The starting design was a 64-residue minibinder of two helices, rich in acidic side chains, and modelling could not settle how it sat on its target. That target was the archaeal signal recognition particle 19 kDa protein, an RNA-binding part of the machinery that directs proteins to membranes.

Target sequence: MRDKWVLWPIYFDIDASKKEGRKVGKELAVKNPTADEIFRAAKKLGLNPVKEEKAYPKRWWRKEGRVLVEKKGRKTDIIKRIAEIIKQNRGNI

Starting binder sequence: MTIKEKILQIIDLVDEIMDEVQEVIFELIEKGKGSEEVKELYKIFDKLQEIEEKLWEIDDELED

Modelled complex:
């Protein structure tokens, strides 16, 4: 098993279905999430993120990158916390 | 551990398997090998995503 969690922008994408790869409810999702936003959120959480230039299999044409983060908790919990920070950074309360 | 917590743990495990399948796909593509195996691995990835979606539906229905 990997020693880091892999986080893809599609996880947070309001325009993606859960079958396509979204991992949060639409209330926590945003339009066009970026690896940079995930990176900044993970850094704020102390997860020591690393960006990589990889393409998500079902959206290879977008070349969106991904972020690796330390396994400091359940992946599902980390995804939710990152989604909350991204929404806050975009000006939602 | 509650039942919902166990289901979330299973979801995390499925997601880890999906990440490993993805890494194998990347390695095969980078080496220019296994084009038919890559197609089969993409199908496996899709099935794993369907399983995870189902697990999320079960979690949403539970009241534990």

All structures, and all gains or losses in binding, were computed rather than measured. Each mutant was built on and compared with the best design up to that point, called the reference. Substitutions always refer to the binder, and the partners they contact belong to the target.

## Mutant 1: F26I

F26 lay in helix 1, with no assignable contacts in the unplaced starting design. With isoleucine there, computed binding went up, and this mutant became the reference. The binder now had a defined position, with I26 against target W8 and P57. A compact, branched side chain probably fitted this hydrophobic patch better than a phenyl ring.

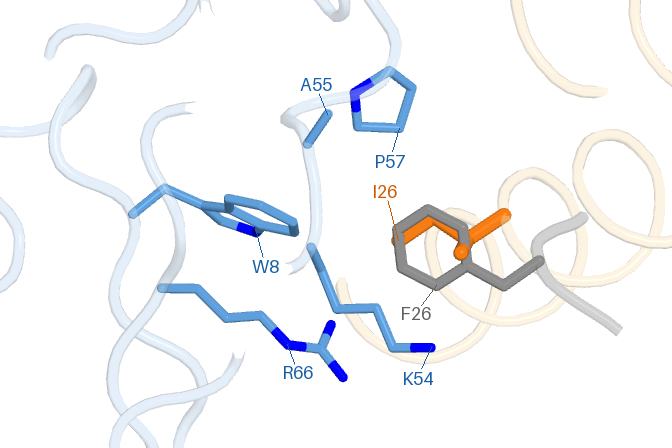
F26I near target W8, K54, A55, P57 and R66, with the old side chain gray, the new one orange and target residues blue. The close-ups each come from a single predicted structure, whose polar contacts are dashed; the discussion ignores those that don't recur across predictions.

## Mutant 2: D19Q

In helix 1, D19 rested on target V6 and formed a salt bridge with K75. Glutamine left predicted affinity about the same and was not kept. Q19 hydrogen-bonded to K75 and to the backbone of target K4 and V6. Those bonds may have merely offset the loss of the salt bridge and of a backbone hydrogen bond from binder E5 to target R74.

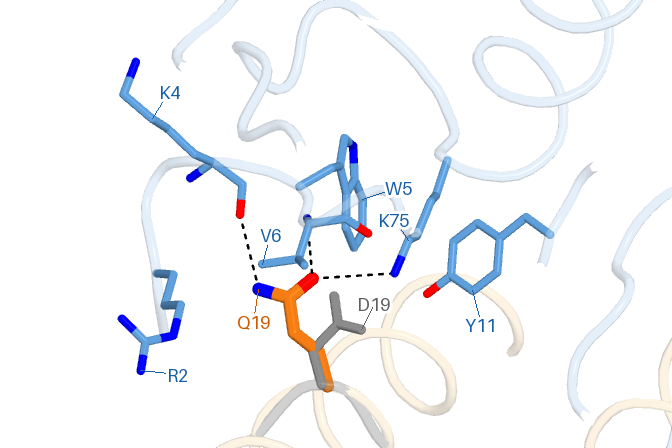
D19Q among target K4, W5, V6, Y11 and K75.

## Mutant 3: E20K/E23I/F45L

E20 and E23 of helix 1 lay against target R2, and E23 formed salt bridges with R2 and R66. F45, in helix 2, grazed target Y56 and K58. The predicted loss was large, and the reference stood. The mutant could not be placed reliably. Removing two acids and adding a lysine beside arginines was a plausible cause, though F45L may have contributed.

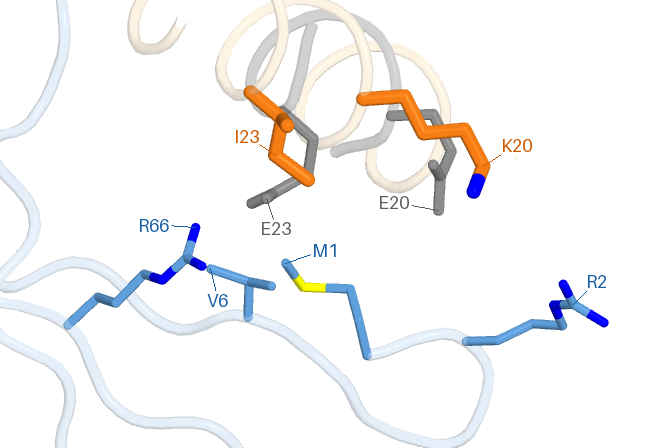
E23I and E20K beside target M1, R2, V6 and R66.

## Mutant 4: D15S/E53L

D15 in helix 1 paired with target K23 and lay against K75, while E53 in helix 2 only brushed target K18 and K19. Predicted affinity rose, and both substitutions were carried forward. L53 settled against K18, whereas S15 made little contact and binder E5 lost its bond to target R74. Leucine may have gained by covering the hydrocarbon stem of the lysine, but neither substitution was tested alone.

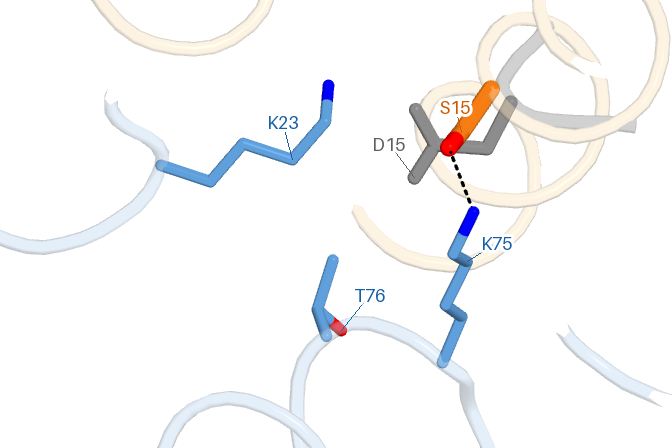
D15S with target K23, K75 and T76.

## Mutant 5: E16V/D19Q/Y42M

E16 in helix 1 touched target M1 and W5 and paired with K71, while D19 bonded to target Y11 and K75. Y42 in helix 2 lay on target P57 and K58, hydrogen-bonding to the P57 backbone. Computed binding went up, making this the reference.

V16 retained the M1 and W5 contacts, M42 retained P57, and binder Q22 came to rest on target W8. Q19 lay against target W5 and V6 and again bonded to K75 and the K4 and V6 backbone. Since D19Q alone had been neutral earlier, the gain probably involved the other substitutions or the combination.

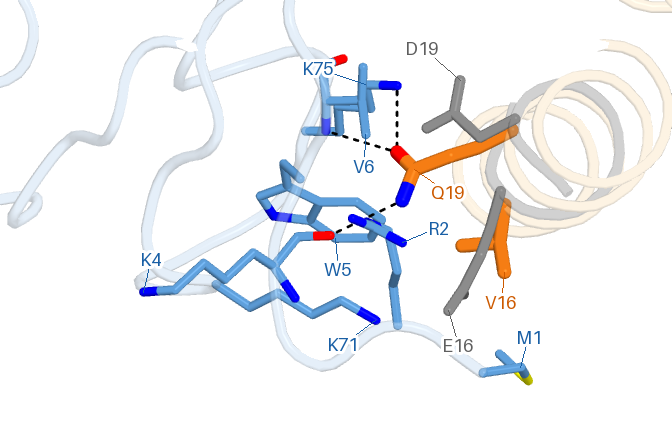
D19Q and E16V near target M1, K4, W5, V6, K71 and K75.

## Mutant 6: Q22L/E23Q/Q49E

Q22 in helix 1 sat among target W8, Y56 and P57 and hydrogen-bonded to W8. E23 paired with target R2 and R66, and Q49 in helix 2 leaned on target K19. Predicted affinity fell, so the mutant was dropped. L22 kept its neighbours but lost the hydrogen bond, and Q23 held only a hydrogen bond to R66. A new salt bridge from E49 to target K58 apparently did not compensate.

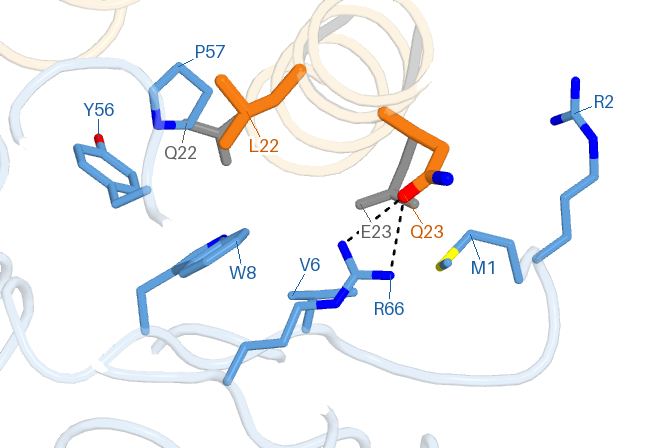
Q22L and E23Q with target R2, W8, Y56, P57 and R66.

## Mutant 7: V16E/Q19E/Q22M

V16 touched target M1 and W5, Q19 bonded to the target backbone at K4 and V6, and Q22 bonded to target W8. The result was a predicted loss, leaving the reference unchanged. E16 regained its salt bridge with target K71, and E19 bonded to target W8 and Y11 in place of the backbone. M22 kept target Y56 and P57 but left W8. The lost contacts may have been worth more than their replacements.

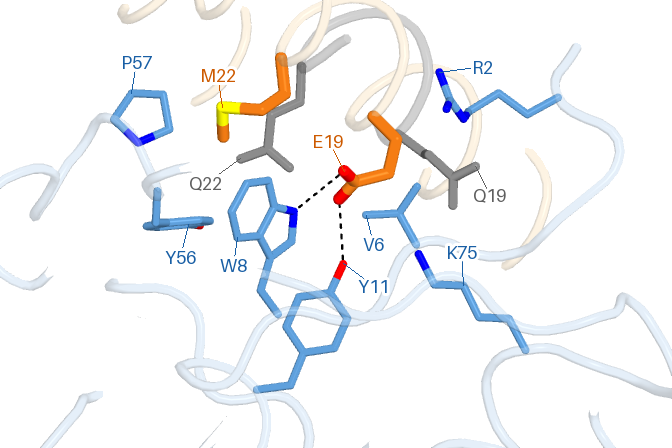
Q19E and Q22M among target V6, W8, Y11, Y56, P57 and K75.

## Mutant 8: M18E/Q49I

M18 in helix 1 scarcely reached target K23, and Q49 lay against target K19. Together the substitutions gave a predicted gain and entered the reference. E18 formed a salt bridge with K23 and I49 stayed on K19, although binder Q22 fitted less closely against target W8. Either could have helped, since a lysine offers a charged tip to an acid and a nonpolar stem to an aliphatic side chain.

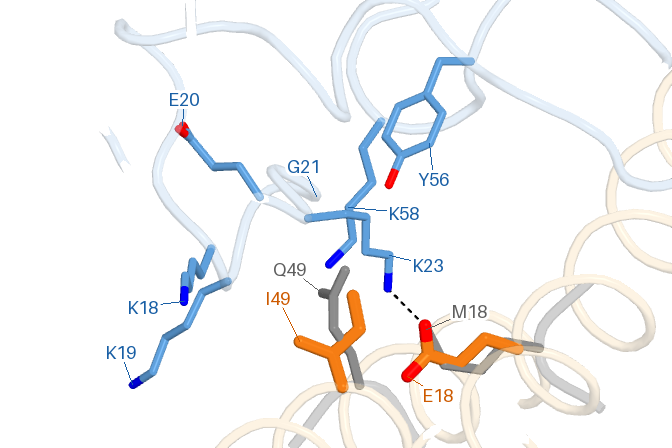
Q49I and M18E near target K18, K19, K23, Y56 and K58.

## Mutant 9: E18Q/E20F/I26R

E18 paired with target K23, E20 touched target M1, and I26 covered target W8 and P57. Computed binding went down sharply, and the mutant was discarded. No dependable arrangement of the complex emerged. A long, charged arginine on the hydrophobic patch was a likely cause, but neutralizing E18 and enlarging position 20 could also have mattered.

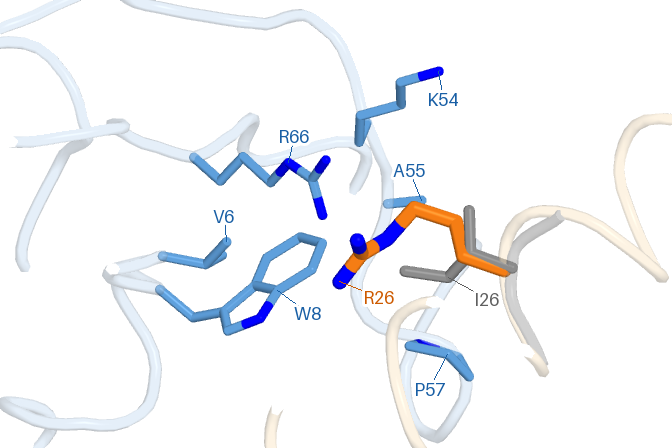
I26R laid onto the reference pose, with target V6, W8, K54, A55, P57 and R66.

## Mutant 10: Q9D

Q9, early in helix 1, made glancing contact with target R74. Predicted affinity held about level with aspartate, and the reference stayed. D9 formed a salt bridge with R74, while binder D12 gained contact with target W5 but lost a hydrogen bond to T76. Surface salt bridges often add little because both charges must shed water, which may have applied here.

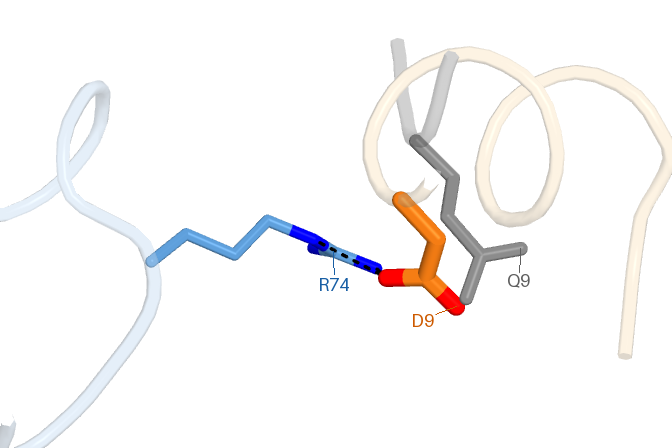
Q9D beside target R74.

## Mutant 11: D46Y/E52T

These helix 2 acids formed salt bridges, D46 with target K58 and E52 with target K23. Computed binding was essentially unchanged, and neither substitution was kept. Y46 lay against target E20 and K58, and T52 had no lasting partner. Added packing, including binder Q22 on target W8 and binder F45 on target Y56, may have balanced the lost charge pairs.

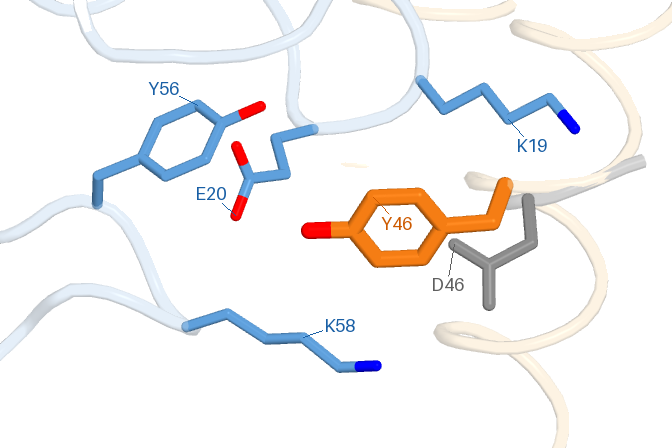
D46Y with target K19, E20, Y56 and K58.

## Mutant 12: E5D/E23R/L53P

E5 in helix 1 skimmed target R74, E23 paired with target R2 and R66, and L53 rested on target K18. Predicted affinity fell steeply, and the reference was retained. The binder no longer had a well-defined position. R23 probably faced repulsion from the arginines, and proline probably disrupted helix 2; either might have sufficed.

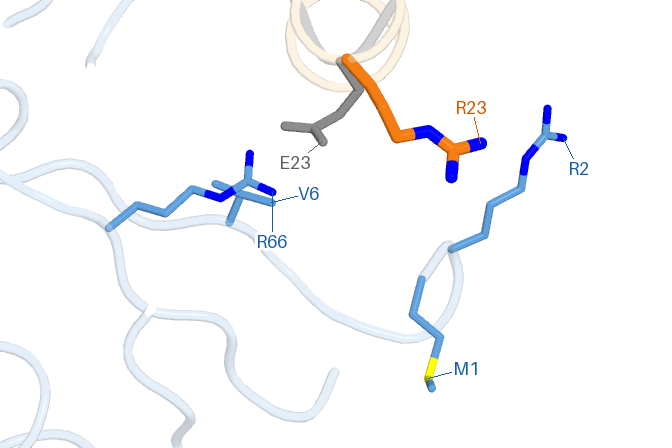
E23R near target M1, R2, V6 and R66.

## Mutant 13: Q19L

Q19 lay on target W5 and V6 and hydrogen-bonded to K75 and the K4 and V6 backbone. Leucine alone caused a large predicted loss and was rejected. Modelling found no trustworthy placement for this mutant. Leucine is close to glutamine in size, but its side chain cannot hydrogen-bond, so it probably left polar target groups without partners. Aspartate, tolerated earlier, could at least pair with K75.

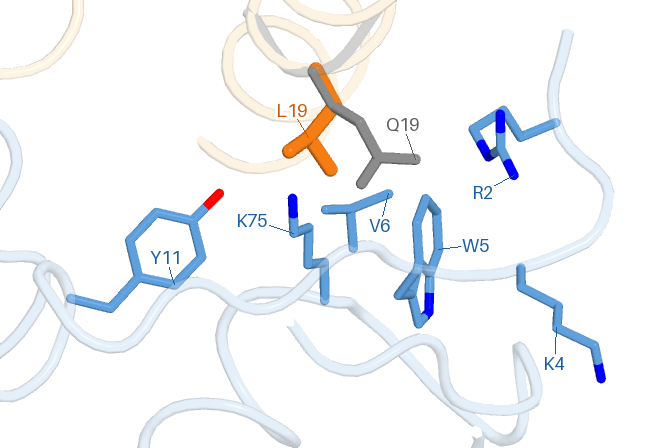
Q19L laid onto the reference pose, with target K4, W5, V6, Y11 and K75.

## Mutant 14: Q9D/Q22E/I29R

Along helix 1, Q9 just reached target R74, Q22 bonded to target W8 beside Y56 and P57, and I29 had no persistent contact. Computed binding went up, and all three substitutions were carried forward.

D9 paired with R74, E22 both bonded to and lay against W8, and R29 hydrogen-bonded to the P57 backbone. Among other shifts, binder F45 closed onto target Y56 and binder E23 lost its salt bridge with target R2. Q9D alone had been neutral, which pointed to Q22E, R29's new bond or the combination as the source of the gain.

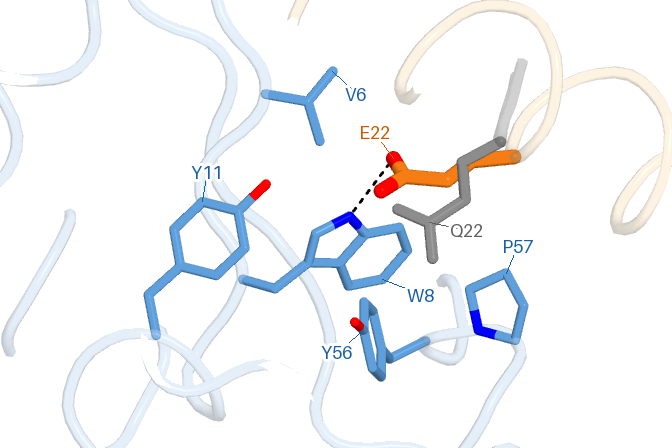
Q22E among target V6, W8, Y11, Y56 and P57.

## Mutant 15: F45W/E50W/L53E

In helix 2, F45 lay on target Y56 and K58, E50 brushed target K19, and L53 covered target K18 and K19. A large predicted loss ruled the mutant out. W45 additionally reached target P57, W50 found no stable partner, and E53 hardly met the lysines. Losing the leucine's packing may have hurt, as may the separation of binder M42 from target K58, but the contacts did not fully explain so large a drop.

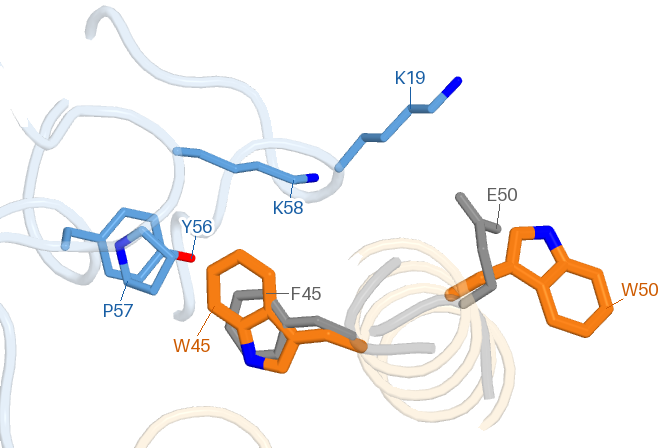
F45W and E50W with target K19, Y56, P57 and K58.

## Mutant 16: E5N/R29L/F45L

E5 bonded through its backbone to target R74, R29 bonded to the backbone of target P57, and F45 touched target Y56 and K58. Predicted affinity fell, and the reference stood. N5 preserved the backbone bond, but L29 lost touch with the target and L45 kept only K58. Binder E22 also loosened against target W8. The loss therefore seemed more likely to come from positions 29 or 45.

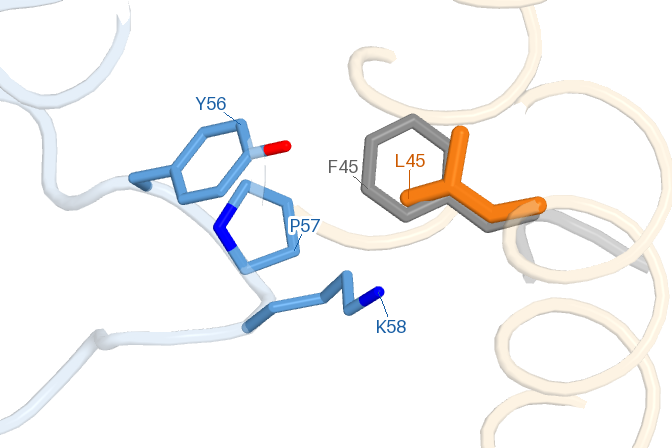
F45L beside target Y56, P57 and K58.

## Mutant 17: D12Q/Q19D/E20K

D12 in helix 1 lay against target W5 and R74 and bonded to the K75 backbone. Q19 held the target backbone at K4 and V6, while binder E20 had no regular partner. Computed binding went down, and the mutant was set aside. Q12 reproduced the old contacts and K20 remained free, but D19 kept only a salt bridge with K75. The lost backbone bonds may have mattered, yet aspartate and glutamine had been about equal earlier, so reduced negative charge facing a basic target was also plausible.

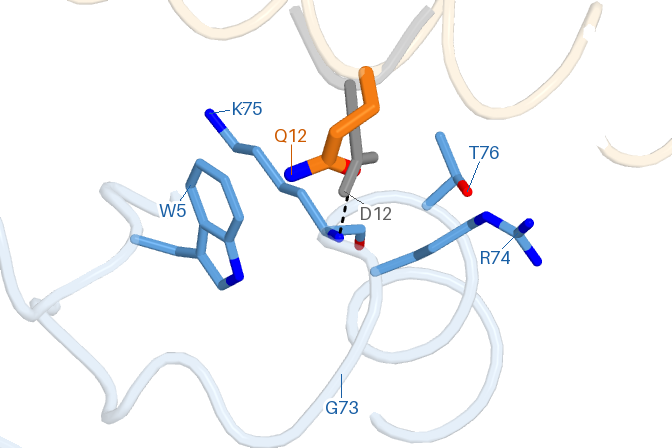
D12Q near target W5, G73, R74, K75 and T76.

## The final design and what the predictions favor

The best design was mutant 14, whose predicted affinity had risen far above that of the start and whose interface was modelled with confidence. It carried Q9D/D15S/E16V/M18E/D19Q/Q22E/F26I/I29R/Y42M/Q49I/E53L.

Final binder sequence: MTIKEKILDIIDLVSVIEQEVEEVIIELREKGKGSEEVKELMKIFDKLIEIELKLWEIDDELED

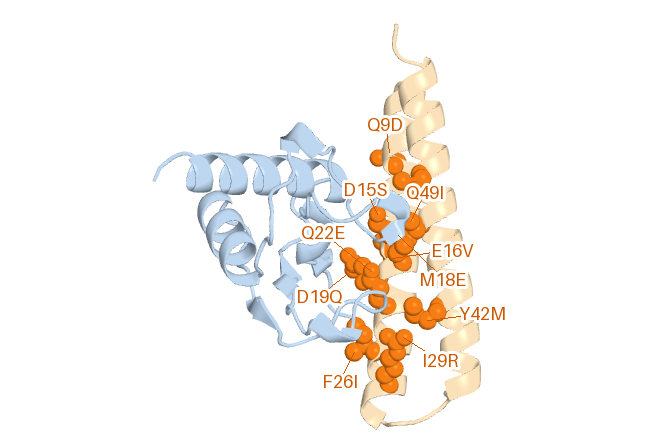
The final complex, with the target pale blue, the binder pale orange and side chains that differ from the start as orange spheres.

The predictions favored nonpolar cover for the target's W8, Y56 and P57 patch, supplied by binder I25, I26, M42 and F45. Isoleucine at 26 had the clearest support, having produced a gain on its own. Nearby, they favored hydrogen-bonding side chains: glutamine at 19 for the target's K4 and V6 backbone, glutamate or glutamine at 22 for W8, and arginine at 29 for the P57 backbone.

Around this core, the favored design met the target's basic residues with acids, pairing binder E23 with R66 and binder E18 with K23. It also laid aliphatic I49 and L53 along target K19 and K18, and V16 on target W5. An extra salt bridge did not guarantee a predicted gain, as Q9D showed.

The predictions argued most directly against leucine at binder position 19. On the weaker evidence of combined substitutions, they also disfavored arginine at 26, nonpolar residues at 22, removing the acids at 20 and 23, exchanging F45 for leucine or tryptophan, and replacing L53 with proline or glutamate.